Editing a minibinder against a MoaD/ThiS family protein

The target was a MoaD/ThiS family protein from a Candidatus Bathyarchaeota archaeon.

Target sequence: MNIELELLGALARIAGSRSIRIEVADNATVRDVLSMVRGMQRGIEEYIVLSENRVSNVIVLVDGRDIGVLDGVETKLRDGSKVTLIPVVHGG

Starting binder: PLTAKEKEVAAFLEEQVEAVYEVARRRGEKGFDEATKKSIARKVLGVAAEDAGDSLVKILEFLLEKHKNSPAYKILLFFYKEYLQ

Computed backbone of the complex, before any changes:
């Protein structure tokens, strides 16, 4: 299935694009997308810190809804889902 | 007047408000539901409070005055009201 990845702030700058279309398995979750994004480009991994049950340093929206009000990183995606990543890293 | 650390937290908040505004703008009439707005606000404020502590209210009030004519003002105001809850 096709996912539209929307990147903000530092993530857009590192990736060189605000919007990327990616193909994922039909049963993909937010975790699967985040894992793929972490491997896209050197420097992205510090903005996406995955643990077993949560993600840190980034706000993740699925079709405008925060995954915290959905199923977290296990939120299932559909064909045409828009996943938005807003980095929330304060380094001083 | 803000200290150097308070200015850093202010800059962080400005970046966050602008990012949220840009996403909201792209969504148009759809916007964000209330639970999502609160979740975003709490995540951003949580990070800011780690460094600012008790100064966060002062920083938010400074930013509200600085950005009173910004199209992103409503988002900043929502963060402020959420923090005061």
């Amino acid at each position: 299935m096709n996912i539209e990845l929307e990147l903000l702030g530092a993530l857009a700058r590192i990736a060189g694009s605000r919007s990327i279309r990616i193909e994922v398995a039909d049963n993909a979750t937010v975790r699967d997308v985040l894992s793929m994004v972490r491997g896209m480009q050197r420097g992205i991994e510090e903005y996406i810190v995955l643990s077993e049950n949560r993600v840190s340093n980034v706000i993740v929206l699925v079709d405008g809804r925060d995954i915290g009000v959905l199923d977290g990183v296990e939120t299932k995606l559909r064909d045409g889902s828009k996943v938005t990543l807003i980095p929330v890293v304060h380094g001083g | 007047p803000l200290t150097a650390k308070e200015k850093e937290v202010a800059a962080f908040l400005e970046e966050q408000v602008e990012a949220v505004y840009e996403v909201a703008r792209r969504r148009g009439e759809k916007g964000f539901d209330e639970a999502t707005k609160k979740s975003i606000a709490r995540k951003v404020l949580g990070v800011a409070a780690e460094d600012a502590g008790d100064s966060l209210v002062k920083i938010l009030e400074f930013l509200l005055e600085k950005h009173k004519n910004s199209p992103a003002y409503k988002i900043l105001l929502f963060f402020y009201k959420e923090y005061l809850q």

The structures and binding effects described here, however plausible, were all computed and not measured.

The first trial was K43V, in the binder's second helix, and the variant showed far poorer predicted binding. Lysine had rested against the target's I59 and formed a salt bridge with its D66. Valine kept I59 and added target V88, but could not pair with the aspartate. A long, positive side chain seemed to suit this spot better.

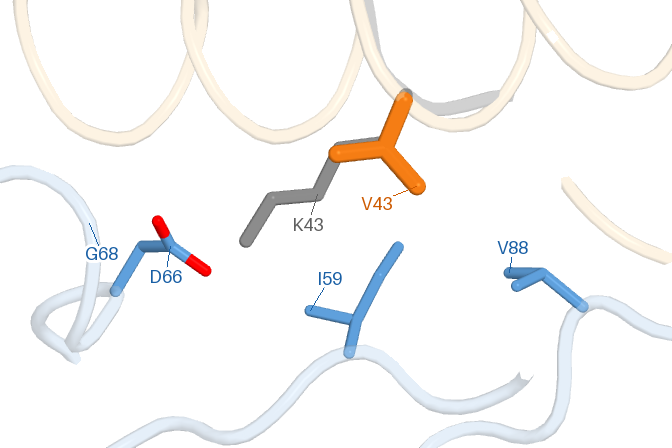
K43V near target I59, D66 and V88, with the old side chain gray, the new one orange and target residues blue. Dashes in these pictures mark polar contacts in a single prediction; the text goes by what most predictions agree on, which may be fewer bonds.

For V47Q, further along that helix, predicted affinity was compromised. Valine had only grazed the target's V88 and H90, and glutamine grazed those and V89, while binder V9 lost touch with H90. Such faint contacts offered no clear explanation.

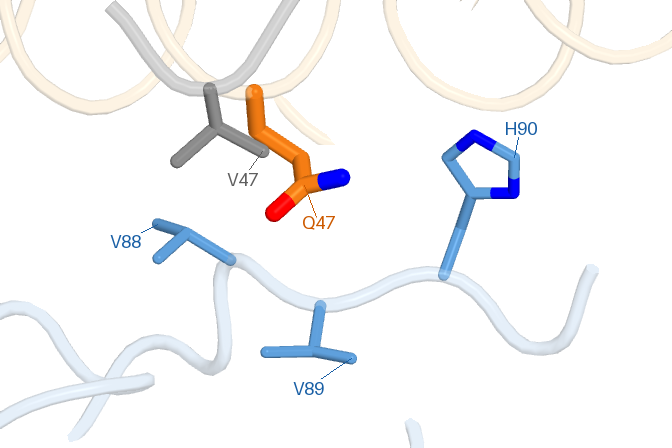
V47Q beside target V88, V89 and H90.

With D51T in place, also in the second helix, modelled binding stayed about level. Threonine still leaned on the target's H90 but gave up the aspartate's hydrogen bond to it, suggesting that the bond contributed little.

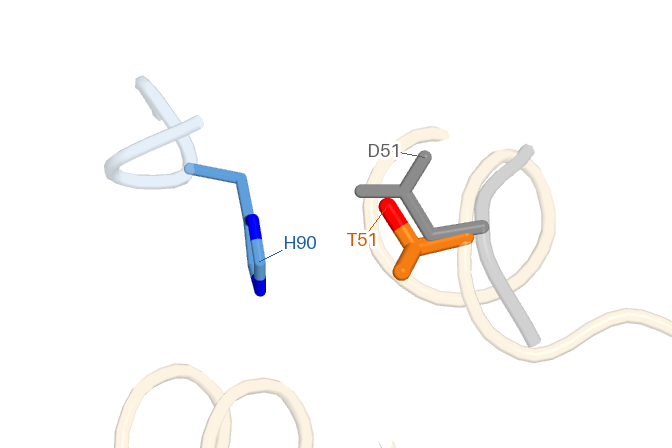
D51T beside target H90.

The D33E variant, edited in the loop between the binder's first two helices, showed essentially unchanged predicted binding. Glutamate preserved the salt bridge with target R65 and also lay against that arginine. Elsewhere, binder E15 paired with target R13, while binder V9 and A35 lost contacts. Either acid appeared to serve, and the starting design remained the incumbent.

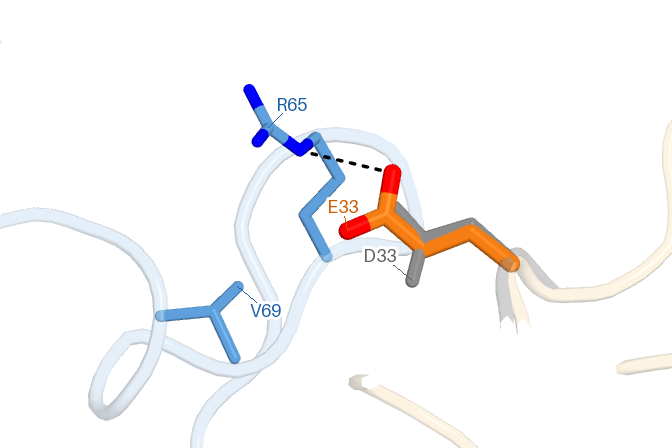
D33E near target R65 and V69.

Computed affinity for T36S, in the second helix, was reduced. Serine kept the hydrogen bond to the backbone of target D66 but lost threonine's snug fit against R65 and D66, amid smaller shifts elsewhere. Threonine's extra methyl group probably helped fill the space along this target loop.

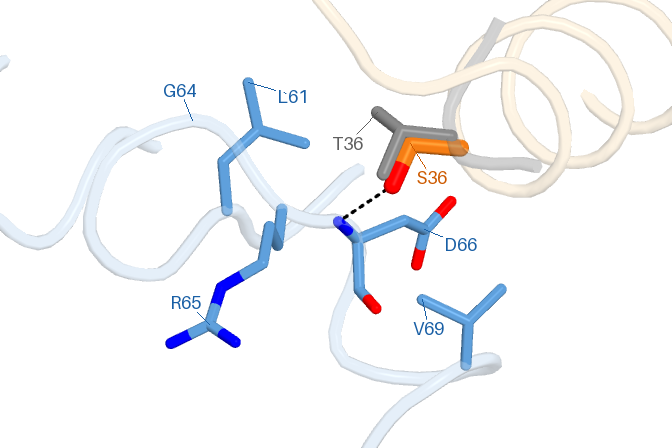
T36S near target G64, R65 and D66.

With D33I in place, predicted binding fell sharply. Isoleucine made no lasting contact with the target, so the bridge to R65 vanished. Binder V23 and F32 also lost contacts with the target's strands, and binder R27 came near the like-charged target K82. Since glutamate had been tolerated, the negative charge was probably what mattered here.

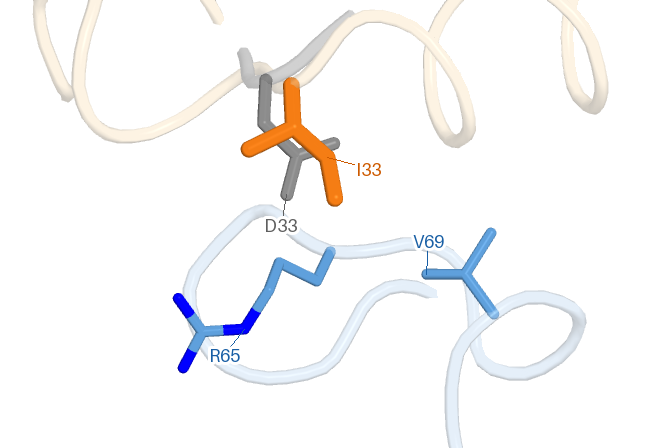
D33I near target R65 and V69.

The D51E variant showed about the same predicted binding as the incumbent. Like threonine, glutamate touched target H90 without hydrogen bonding to it, which again suggested that the bond was dispensable.

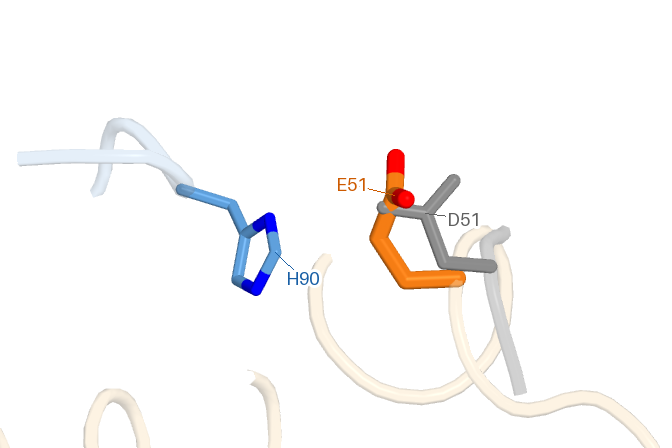
D51E beside target H90.

Predicted affinity for S39R, in the second helix, was improved. Serine had touched and hydrogen bonded to target D66. Arginine formed a salt bridge with it and extended to target G68, so both charge and reach may have helped. Elsewhere, binder E15 paired with target R13, while binder V9, A35 and I40 each shed a contact. S39R was carried forward in the new incumbent.

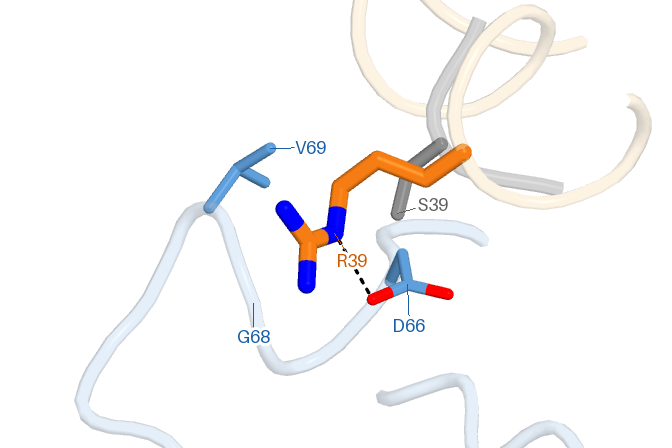
S39R near target D66, G68 and V69.

With R26F in place, in the first helix, modelled binding dropped steeply. Arginine had lain against target E6 and formed a salt bridge with it, whereas phenylalanine only brushed it. The edit removed a possible repulsion from target R18, but pairing with E6 apparently mattered much more.

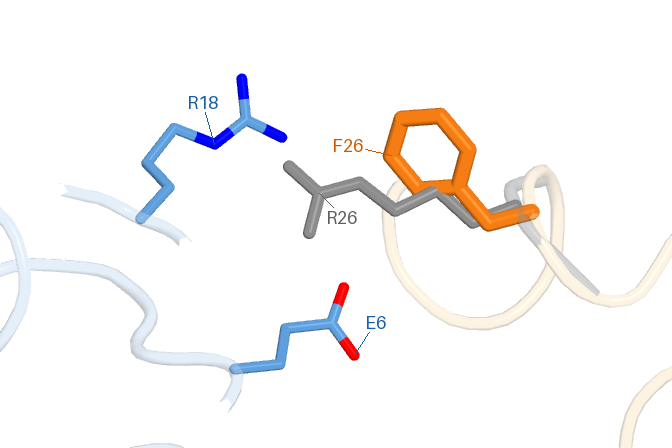
R26F near target E6 and R18.

The V23K variant, also in the first helix, showed far poorer predicted binding. Valine had nestled against L8 and T84 on the target's strands. With lysine, the complex could not be modelled reliably, so its contacts were unknown. A long, charged side chain was probably hard to bury on this largely nonpolar patch.

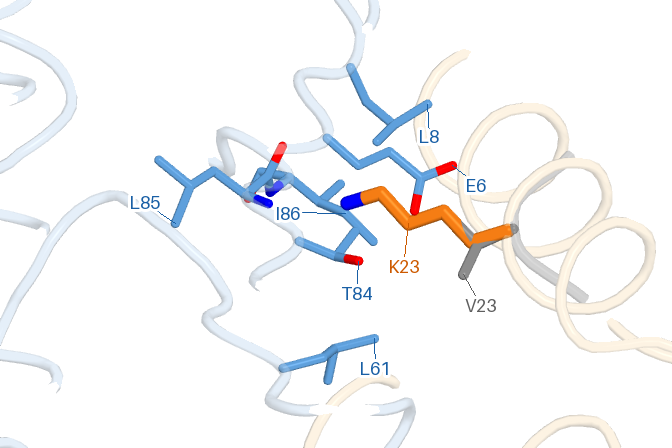
V23K laid onto the earlier design's pose, near target L8, L61, T84 and I86.

For E15D, in the same helix, computed affinity was effectively unaltered. The shorter aspartate lost the salt bridge to target R13 and found no other steady partner. That bridge, which had come and gone with edits elsewhere, appeared to add little.

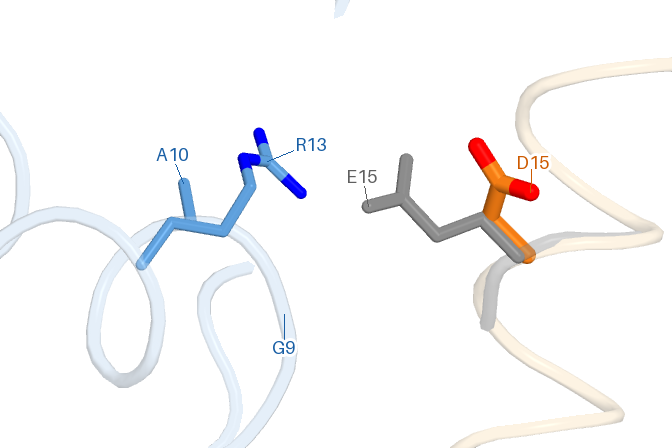
E15D near target G9, A10 and R13.

With R27H in place, late in the first helix, predicted binding fell a long way. Arginine had hydrogen bonded to the backbone of target D63 and touched G64. Histidine bonded to target E6 instead and touched D63, G64 and K82. Meanwhile, binder V23 traded target L8 and T84 for L61, and binder R26 fitted less closely against E6. Arginine's backbone bond may have kept the helix properly seated.

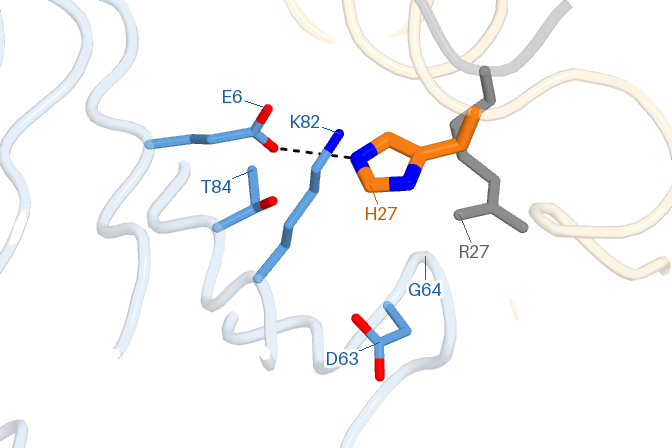
R27H near target E6, D63, G64 and K82.

The I40K variant, in the second helix, showed much weaker predicted binding. Isoleucine had made a hydrophobic contact with target I59, and the lysine version yielded no trustworthy placement on the target. As at binder position 23, a charge facing nonpolar surface was the likely problem.

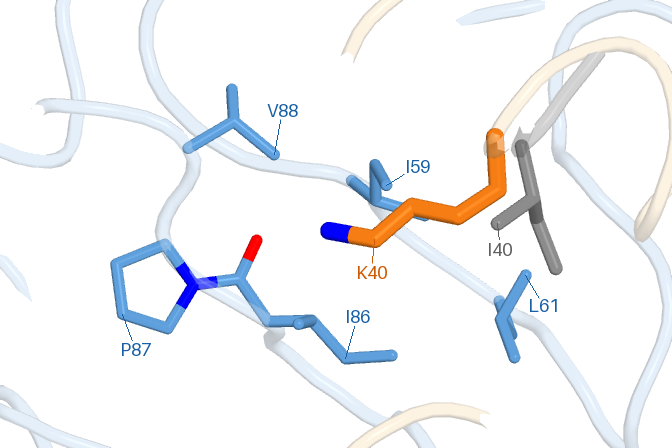
I40K laid onto the earlier design's pose, near target I59, L61 and I86.

Predicted affinity for V23I was compromised. Isoleucine kept valine's contacts with target L8 and T84 and added L61 and I86, so lost contacts were not the explanation. The extra carbon may have crowded a space that valine already fitted.

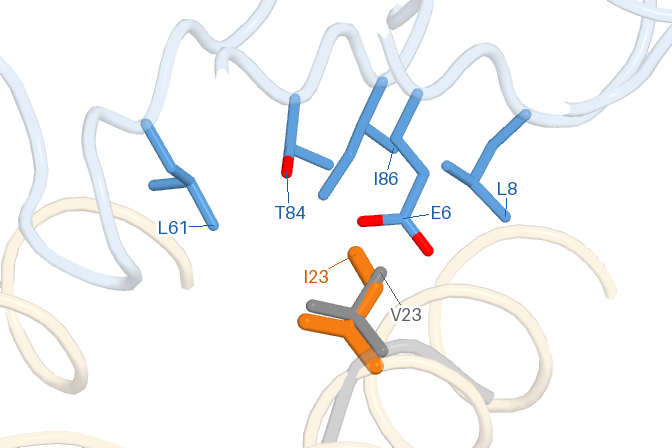
V23I among target L8, L61, T84 and I86.

With V47Q tried again, now alongside S39R, modelled binding stayed roughly level. Valine had rested on target V88 in this incumbent, and glutamine rested on H90 instead. That exchange may have evened out, though it did not fully explain why the same edit had done worse earlier.

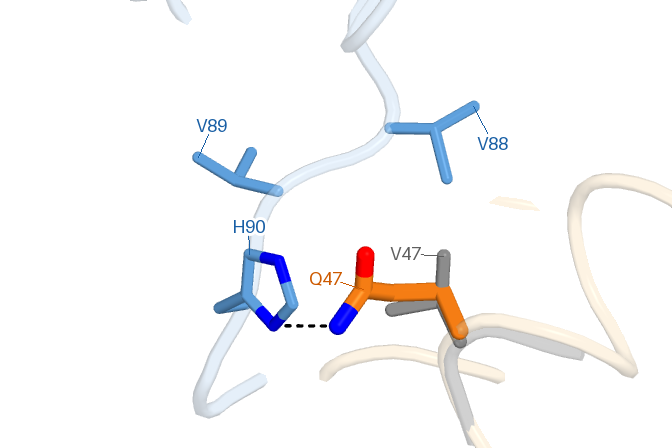
V47Q beside target V88, V89 and H90.

The A19L variant, in the first helix, showed better predicted binding. Alanine had reached only target L8, while leucine spanned L8, G9, I86 and P87. Binder V23 also gained contact with target I86, and binder E15 lost its bridge to target R13. Leucine seemed to fill hydrophobic space that alanine had left open. The incumbent now carried both S39R and A19L.

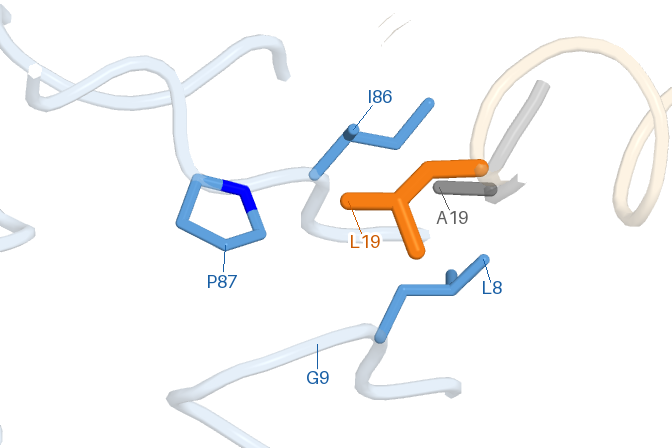
A19L among target L8, G9, I86 and P87.

For A35W, early in the second helix, computed affinity was lowered. Tryptophan settled against target V69, which alanine had only skimmed, and binder F32 gained contact with target L61. However, binder K43 lost its salt bridge to target D66. The bulky ring may have disturbed the helix's fit, offsetting the added contact.

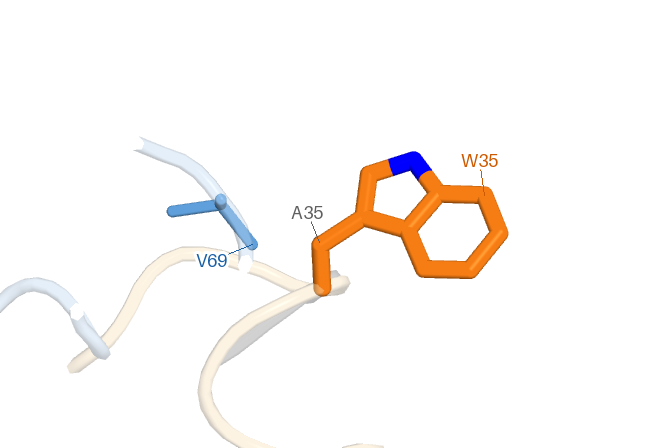
A35W beside target V69.

With K43R in place, predicted binding held about steady. Arginine kept the contact with target I59 and exchanged the D66 salt bridge for a hydrogen bond to the backbone of target V58. Taken with K43V, this suggested that the position needed a long side chain able to reach a polar partner, which did not have to be D66.

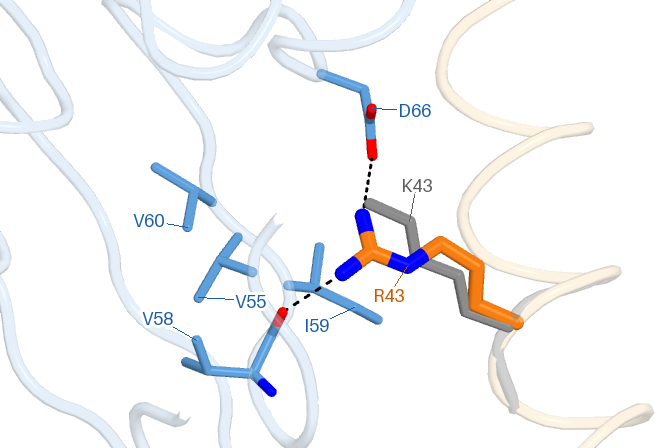
K43R near target V58, I59 and D66.

The V23I variant, retried with A19L present, again showed poorer predicted binding. Isoleucine touched the same target residues as valine, L8, T84 and I86, while binder K43 lost its bridge to target D66. The local contacts did not explain the decline, but both isoleucine trials were consistent with a tight size limit.

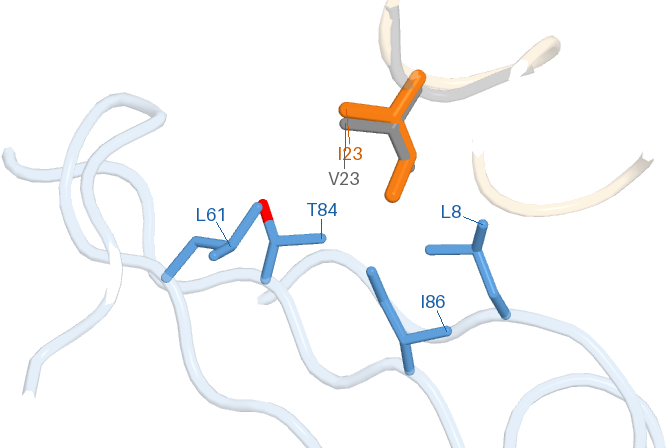
V23I among target L8, L61, T84 and I86.

The best design overall carried A19L and S39R. It was predicted to bind better than the start, with a confidently modelled interface.

Final binder: PLTAKEKEVAAFLEEQVELVYEVARRRGEKGFDEATKKRIARKVLGVAAEDAGDSLVKILEFLLEKHKNSPAYKILLFFYKEYLQ

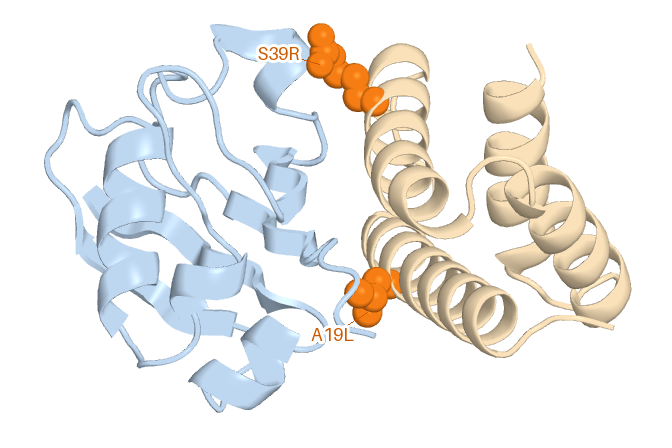
The final complex, with the target pale blue, the binder pale orange and the side chains changed by A19L and S39R as orange spheres.

For this target, the predictions favored well-fitted hydrophobic side chains against its strands. On the binder, that meant leucine at 19 over target L8, I86 and P87, valine at 23 beside it, and isoleucine at 40 against target I59. Binder F12 and Q16 held the target's tail around V88, though neither was tested.

Around that core, the predictions favored specific polar partners: binder R26 for target E6, binder R27 for the target D63 backbone, and an acid at binder 33 for target R65. Near target D66, they preferred threonine at binder 36, arginine at 39 and lysine or arginine at 43. Binder R39 still touched target D66 and G68 in the final model but no longer showed its salt bridge, so its reach may have mattered as much as its charge.

Binder positions 15 and 51 tolerated the edits tried, while glutamine at 47 brought no gain. The changes to avoid, by these predictions, were lysine at 23 or 40, extra bulk at 23 or 35, serine at 36, histidine at 27, and nonpolar replacements for the charges at 26, 33 and 43.